The binder covered a surface of the bacterial endoribonuclease YoeB made up of several β-strands, the adjoining loops and the edge of a helix. The target had the following sequence: MNKIFSDVAWQHYLYWQSEDKKILKKVNELLRDIDRNGNEGLGKPEPLKNELSGYWSRRITDVHRLIYSIDNDNIYIASCRGHY

The binder was a nanobody (VHH), and its starting sequence was: EVQLVESGGGVVQPGGSLRLSCAASGFRFRFYPMYWYRQAAGIERELIAYINVNGSTKYVDSVKGRFTISRDNSENTMYLQMNSLRAEDTGLYYCARTDILDITRGGSPDDFDHWGQGTLVTVSS

In silico complex, binder last:
């Protein structure tokens, strides 16, 4: 699937690339897992509610989450740093 | 820079219809829930409807069944179809976006809300 980053998510991704490559590797692992398994799999996938309904969360670490949504062709990455 | 431009307001008789548009630019529209607010004279802005990224919608009771919010992500535009208009619907209509995706900065989403200039709807005979 195509990976489409929000402006915020792209800044988070670049941050991990320069500051913590272990976290970057985890983000990449989760993205591969979403590509294979959709909204099931690694990182305790959970649907978000209320104003964030339509998004899902996966755990990167205890304090960082991958926030995303999918359609047939695309993974939309809304955030990959911090906790909602 | 984030810009929201409302259009489609005007003068209409009671029972009439209008379709409002909110053209968005300067951000990736697809990622954001979007909101319609209105402001009558002497009253604070009130939320009337919102639409989430999955297309799900929510309305206040006073507009349910009369107003329909929608979005077209390919055109970066949100709409408000207003039917069965009443004098009470007169006011300035705003679209809005929150900074909900910037959850790591510790601020309230409301600290970063973006508003259009508004479009005036007048319902009078």
């Amino acid at each position: 699937m195509n990976k489409i980053f929000s402006d915020v998510a792209w800044q988070h991704y670049l941050y991990w690339q320069s500051e913590d490559k272990k976290i970057l590797k985890k983000v990449n692992e989760l993205l591969r897992d979403i590509d294979r398994n959709g909204n099931e799999g690694l990182g305790k996938p959970e649907p978000l509610k209320n104003e964030l309904s339509g998004y899902w969360s996966r755990r990167i670490t205890d304090v960082h989450r991958l926030i995303y949504s999918i359609d047939n062709d695309n993974i939309y990455i809304a955030s990959c740093r911090g906790h909602y | 820079e984030v810009q929201l431009v409302e259009s489609g307001g005007g003068v209409v008789q009671p029972g009439g219809s209008l379709r409002l548009s909110c053209a968005a630019s300067g951000f990736r529209f697809r990622f954001y829930p979007m909101y319609w607010y209105r402001q009558a004279a002497g009253i604070e802005r009130e939320l009337i409807a919102y639409i989430n990224v999955n297309g799900s919608t929510k309305y206040v009771d006073s507009v349910k069944g009369r107003f329909t919010i929608s979005r077209d992500n390919s055109e970066n535009t949100m709409y408000l179809q207003m039917n069965s208009l009443r004098a009470e619907d007169t006011g300035l209509y705003y679209c809005a976006r929150t900074d909900i995706l910037d959850i790591t900065r510790g601020g309230s989403p409301d600290d970063f809300d973006h508003w259009g200039q508004g479009t005036l709807v007048t319902v009078s005979s």

Every structure and outcome described here was computed, and none was measured. Residues were numbered sequentially along each chain, without an antibody numbering scheme. Each candidate was compared with the parent sequence, the best design up to that point, and its replacements were carried forward only if it ranked higher.

In the starting model, CDR1 of the binder met the strands through R28, R30 and F31, and reached target E51 through Y35. N52, V53 and N54 of CDR2 lay along the target loop running from N50 to Y55, while I100 and L101 of CDR3 touched target L52 and Y55, respectively.

The first candidate, with F31V and N54S, was predicted to be a far worse binder than the parent sequence. F31 had nestled among target I4, F5, S6, Y76, I77 and A78, with a backbone hydrogen bond to target Y55, and N54 had rested against target G54. The candidate could not be placed reliably on the target. Valine may have been too small for the phenylalanine site, but the two replacements were not separated.

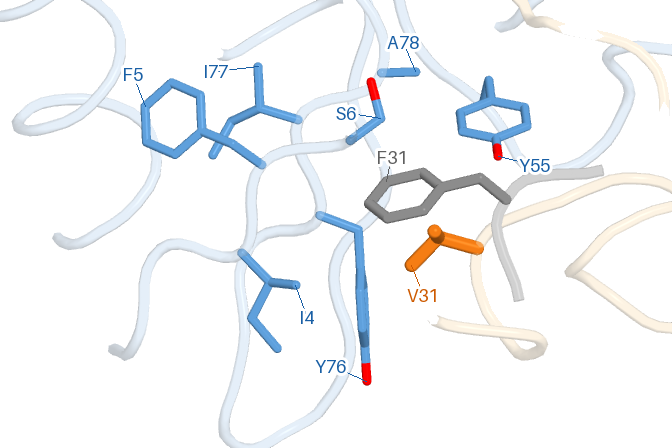
F31V, with the old side chain in gray, the new one in orange and target residues including I4, F5, Y55 and Y76 in blue. Only one of the repeated predictions is pictured each time, with dashes for its possible hydrogen bonds; some don't hold up in repeat predictions, and the text doesn't count them.

F31Y together with I103L greatly impaired predicted binding. Again, no dependable complex emerged. I103 had only grazed target H83 and Y84, so suspicion fell on position 31, where the added hydroxyl may have found neither room nor a polar partner.

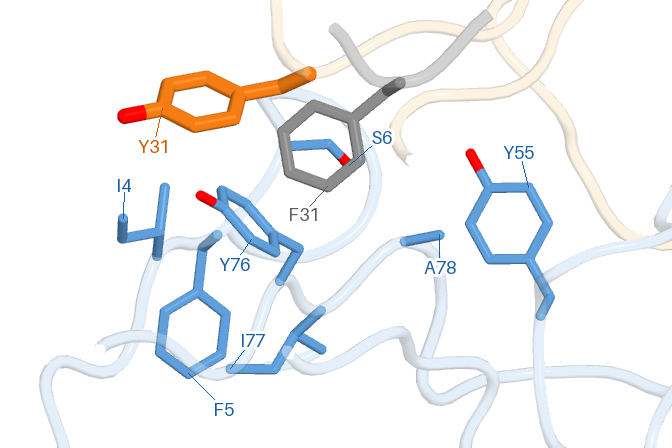
F31Y among target I4, F5, S6, Y55, Y76, I77 and A78.

Applied to this binder, N52A was predicted to be highly beneficial, and it entered the parent sequence. The asparagine had hydrogen-bonded to the backbone of target N50 and touched target E51 and S53. Alanine gave up the bond but kept the other contacts, and new ones formed between binder P33 and target E51, binder Y50 and target N50, and binder N54 and target S53. The smaller side chain apparently let the surrounding binder surface settle against the target loop.

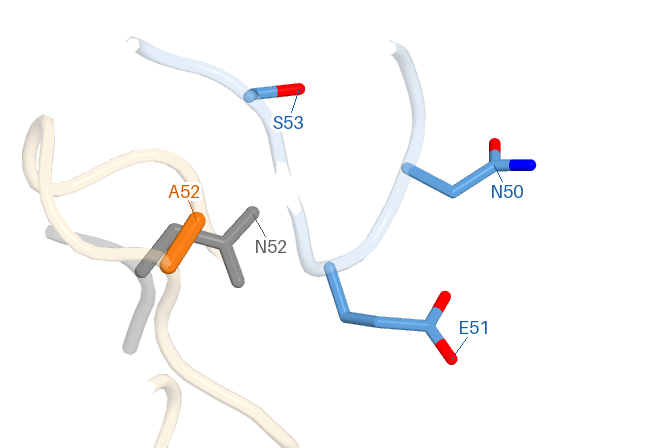
N52A beside target N50, E51 and S53.

In terms of modelled binding, R30L with I103Y left the binder about on par with the parent sequence, which was retained. Leucine preserved the contact of R30 with target Y76 but lost its hydrogen bond to target S69. I103 had lain against target Y84, whereas the tyrosine merely brushed target L52. The contacts did not explain why these losses cost so little.

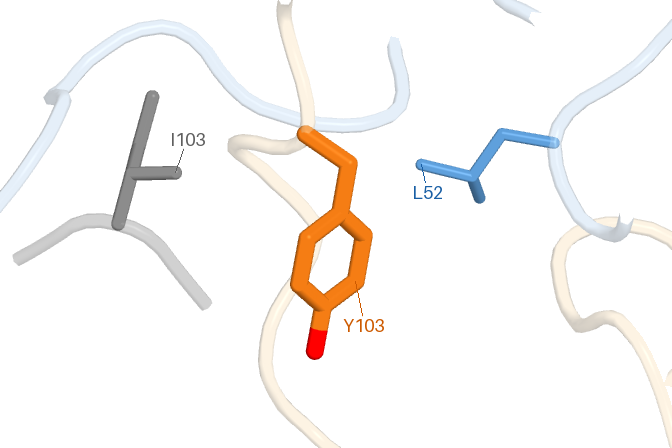
I103Y near target L52, with the old binder superimposed on the new pose.

The candidate carrying I100V and T104L was predicted to be a far better binder, and it became the parent sequence. T104 had made no consistent contact, but leucine reached target L52, I67 and Y84. V100 kept target L52 and added target Y55. Binder R28, L101 and I103 gained contacts with target I4, S79 and L52, respectively, although R28 lost its salt bridge to target D7. Burial of more hydrophobic surface under CDR3 was a plausible cause, though neither replacement was tested alone.

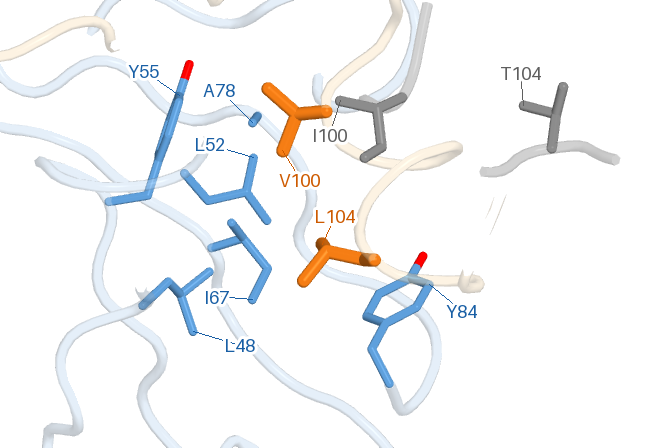
T104L and I100V with target L52, Y55, I67 and Y84, the old binder being superimposed on the new pose.

Y50F combined with V53A severely weakened computed binding. Phenylalanine met target N50 and E51 as tyrosine had. V53 had covered target G54 and Y55, but alanine reached only the latter. Binder N54 gained a hydrogen bond to the backbone of target S53, while R30 lost its bond to target S69, and R28 and A52 also lost contacts. Removing the valine methyl groups may have loosened the fit over the target glycine.

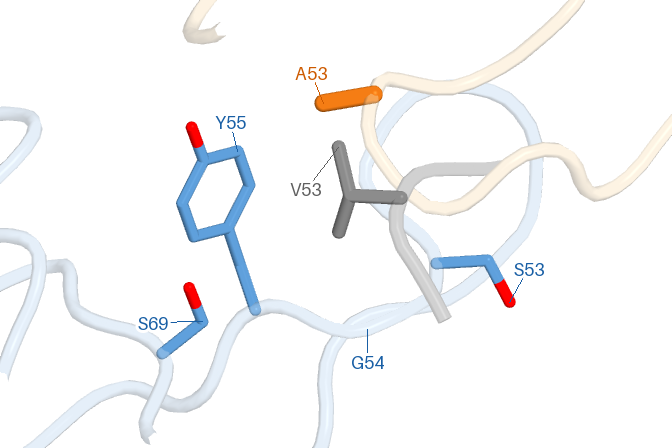
V53A with target S53, G54, Y55 and S69.

The pair R30T and I103Y was predicted to be strongly detrimental. Threonine lost the hydrogen bond to target S69 and scarcely reached target Y76, whereas Y103 kept the contact with target L52 and added a hydrogen bond to target E51. The short side chain at position 30 seemed the likelier cause, since the leucine tolerated there in an earlier parent had still lain against target Y76.

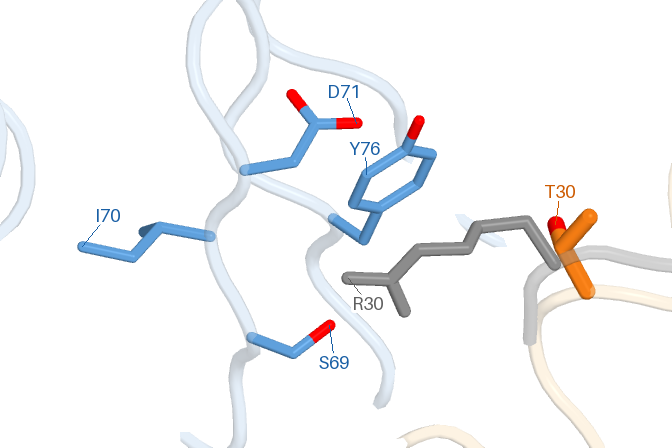
R30T near target S69, I70, D71 and Y76.

R30Y alone made the binder inferior to the parent sequence in predicted binding. Tyrosine maintained contact with target Y76, but the hydrogen bond to target S69 disappeared, as did the contact of binder R28 with target I4. Arginine, with its aliphatic stem and polar tip, presumably suited this site better, although the R30L candidate had shown that the bond was not always required.

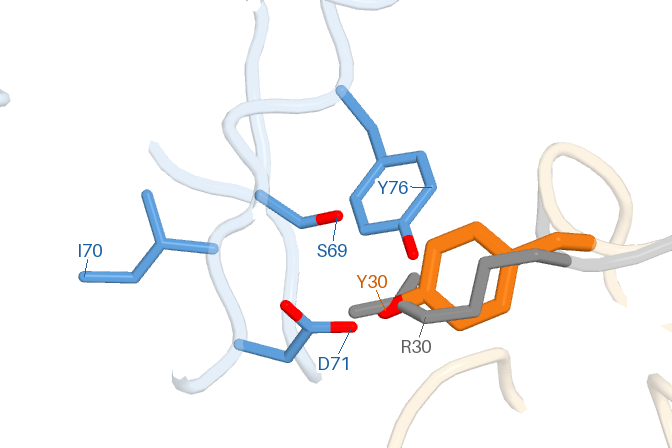
R30Y near target S69, I70, D71 and Y76.

The candidate with Y50F alone was computed to be about as good a binder as the parent sequence and was not adopted. The ring still lay against target N50 and E51, so the hydroxyl appeared dispensable, as did the lost contact of binder R28 with target I4. This result pointed to V53A as the main liability in the earlier pair.

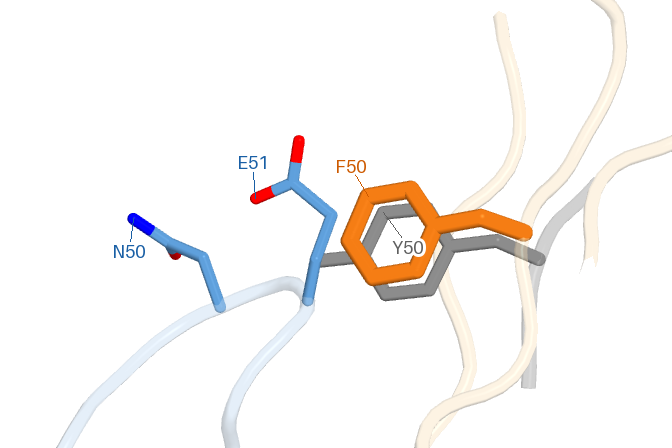
Y50F beside target N50 and E51.

N54Q impaired binding in the predictions. Asparagine had hydrogen-bonded to target S53 and touched both it and target G54. The longer glutamine stayed against target G54 but bonded instead to target S69 and the backbone of target I70, while binder R28 and L101 lost their contacts with target I4 and S79. The new hydrogen bonds apparently did not compensate for leaving target S53.

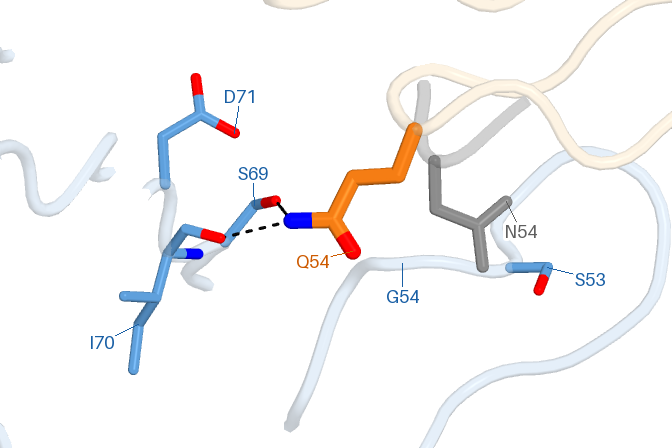
N54Q with target S53, G54, S69, I70 and D71.

Introduced together, Y50N and V53Q were predicted to be very harmful to binding. Without a ring, binder position 50 lost target N50 and hardly reached target E51. Q53 kept target Y55 but traded its contact with target G54 for a hydrogen bond to the backbone of target S53, and binder R30 lost its bond to target S69. Either exchange of packing surface for a polar amide could have been responsible.

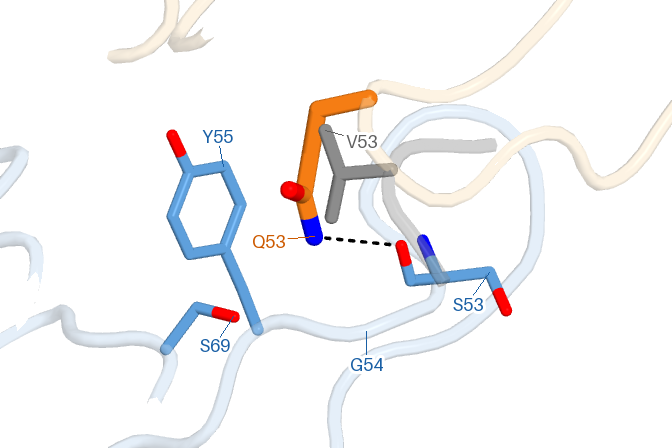
V53Q with target S53, G54, Y55 and S69.

For modelled binding, V53K made the binder far inferior to the parent sequence. Lysine retained target G54 and Y55 and hydrogen-bonded to target S69. Binder R30 left target S69 and Y76 for a salt bridge with target D71, and binder F31 lost touch with target F5. The long, charged side chain seemed to have taken over the partner of R30 and so disturbed CDR1.

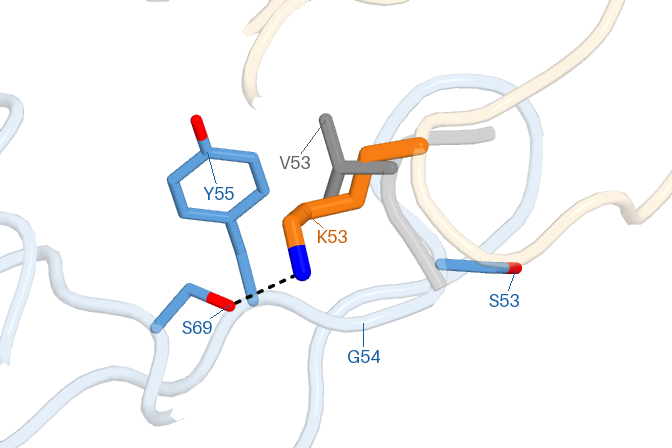
V53K with target S53, G54, Y55 and S69.

The candidate bearing Y50H and A52Q was expected to bind far worse than the parent sequence. Y50 had lain against target N50 and E51, and A52 against target S53, but the new model was too uncertain to assign contacts. Crowding by glutamine would agree with the earlier gain from shrinking position 52, although histidine may also have contributed.

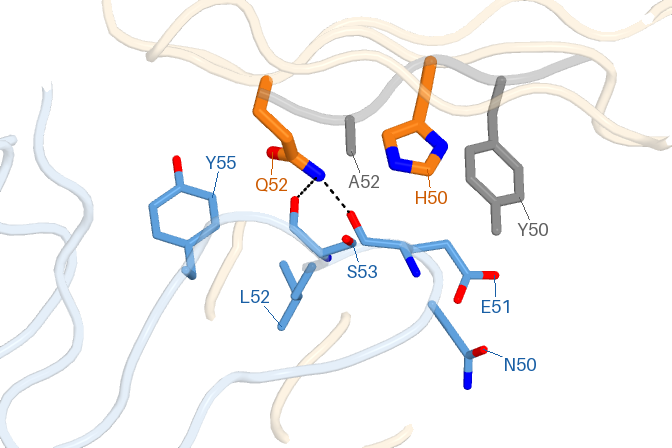
A52Q and Y50H with target N50, E51, L52, S53 and Y55.

N54D with V100P improved predicted binding, and both passed into the parent sequence. Aspartate preserved the interactions of asparagine with target S53 and G54 and added a hydrogen bond to the backbone of the latter. Proline kept target Y55 but released target L52. Elsewhere, binder S56 formed a hydrogen bond to target S53 and binder L104 reached target L48. A fuller polar network in CDR2, a stiffer CDR3 or both could have accounted for the gain.

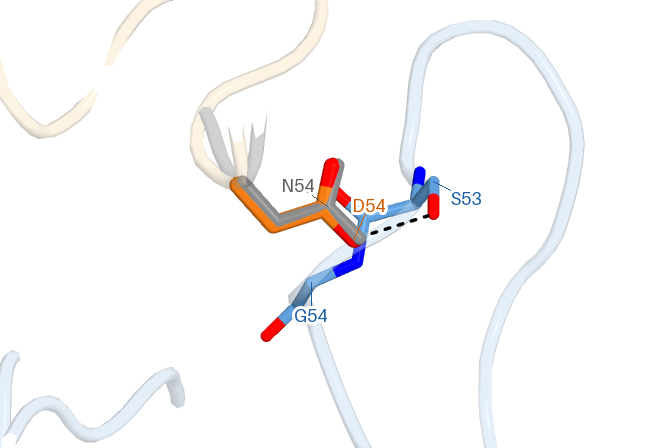
N54D beside target S53 and G54.

In this background, F31I was predicted to be highly detrimental. The backbone hydrogen bond to target Y55 survived, but isoleucine packed only against target Y76, giving up target I4, F5, S6, I77 and A78. Binder R30 also switched from target S69 to target D71. This single replacement suggested that hydrophobicity was insufficient and that the site needed the reach and flat shape of a phenyl ring.

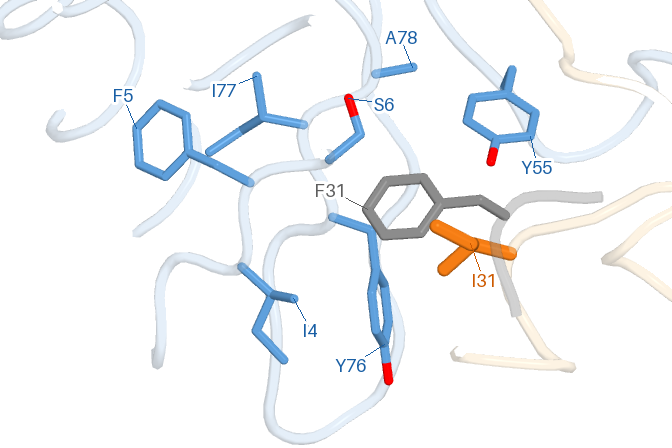
F31I among target I4, F5, S6, Y55, Y76, I77 and A78.

Y35W with Y50W left predicted binding roughly level with that of the parent sequence, and neither was kept. Like the tyrosines, W35 touched target E51 and W50 touched target N50 and E51, while binder L101 gained a contact with target V8. This part of the interface seemed to accept larger rings without rewarding them.

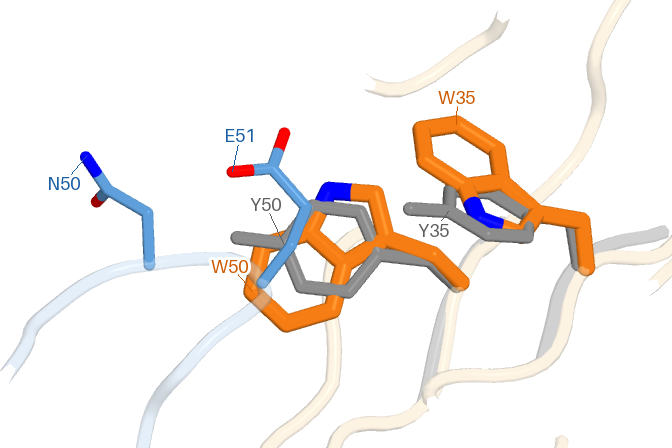
Y50W and Y35W beside target N50 and E51.

The candidate combining R30M and F31L was modelled as a far worse binder than the parent sequence. Methionine stayed against target Y76 without the hydrogen bond to target S69. Leucine retained only target Y76 and the backbone bond to target Y55. The resemblance to F31I implicated the missing ring, though a contribution from R30M could not be excluded.

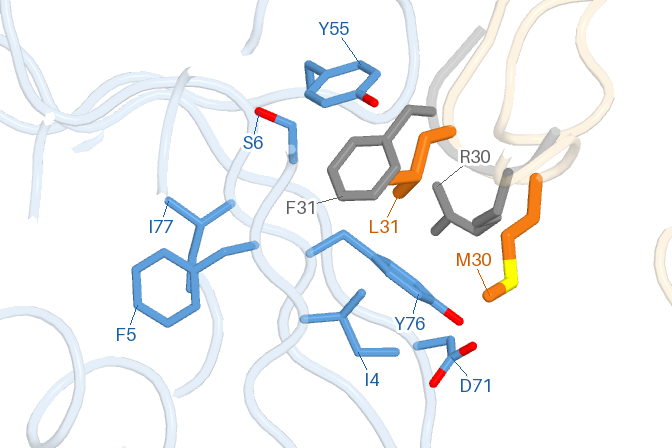
F31L and R30M with target I4, F5, Y55, D71 and Y76.

D54N together with I103L made little difference to computed binding, so the parent sequence stood. Restoring asparagine removed the hydrogen bond to the backbone of target G54 and the one between binder S56 and target S53, while leucine touched target L52 as isoleucine had. Unless I103L masked a loss, those bonds contributed little, and V100P may have mattered more in the earlier gain.

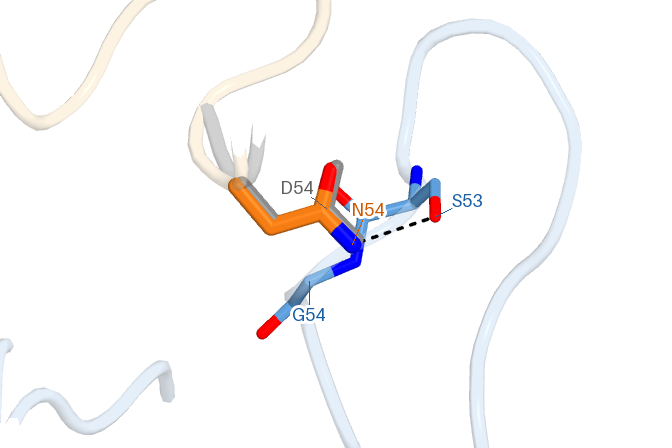
D54N beside target S53 and G54.

I103G was predicted to be detrimental to binding. Glycine lost the contact with target L52, binder L104 withdrew from target L48 and I67, and binder P100 left target Y55. Binder L101 picked up target L52 and I67, evidently without making up the difference. Removing the side chain and freeing the backbone probably unsettled the wider CDR3 loop.

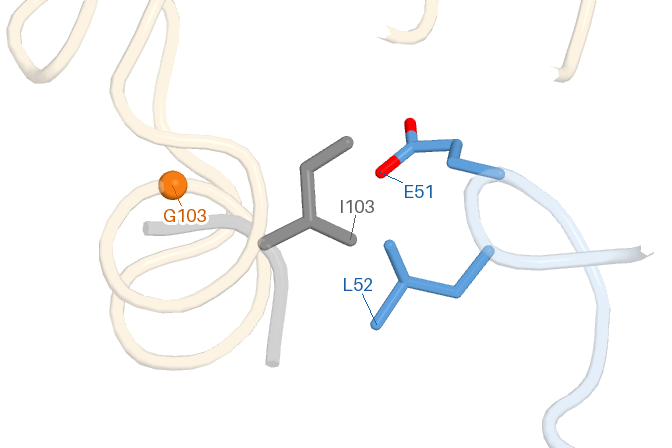
I103G near target E51 and L52.

The best design overall therefore carried N52A, N54D, I100P (by way of valine) and T104L. It was predicted to bind far better than the starting design, with a confidently modelled interface, and had this sequence: EVQLVESGGGVVQPGGSLRLSCAASGFRFRFYPMYWYRQAAGIERELIAYIAVDGSTKYVDSVKGRFTISRDNSENTMYLQMNSLRAEDTGLYYCARTDPLDILRGGSPDDFDHWGQGTLVTVSS

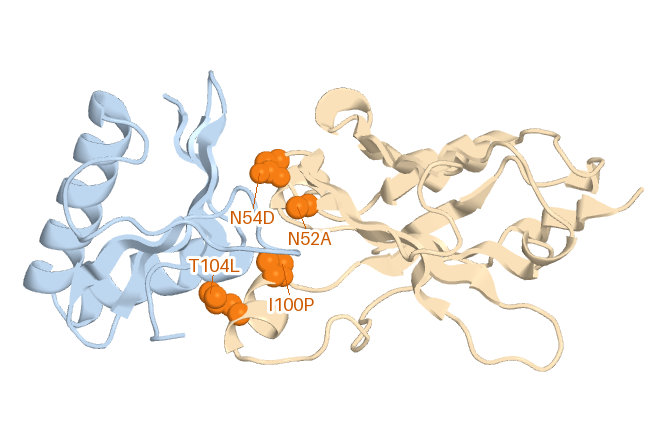
The final complex, with the target in pale blue, the binder in pale orange and the side chains that differ from the start as orange spheres.

Taken together, the predictions favored a binder anchored on the target strands by phenylalanine at position 31, since every candidate with valine, isoleucine, leucine or tyrosine there fared far worse. Beside it, arginine at position 30 spanned target S69 and Y76, and only the candidate with leucine held level with it. Along the target loop, the models favored a small alanine at binder position 52, a compact valine at 53, aspartate or asparagine at 54, and aromatic rings at 35 and 50, where the exact ring mattered little among tyrosine, tryptophan and, at 50, phenylalanine. In CDR3 they favored proline at 100 against target Y55, isoleucine or leucine at 103 against target L52, and leucine at 104 on the patch formed by target L48, L52, I67 and Y84. They disfavored long polar side chains at binder positions 52 to 54, even where these made new hydrogen bonds, as well as alanine at 53 and glycine at 103.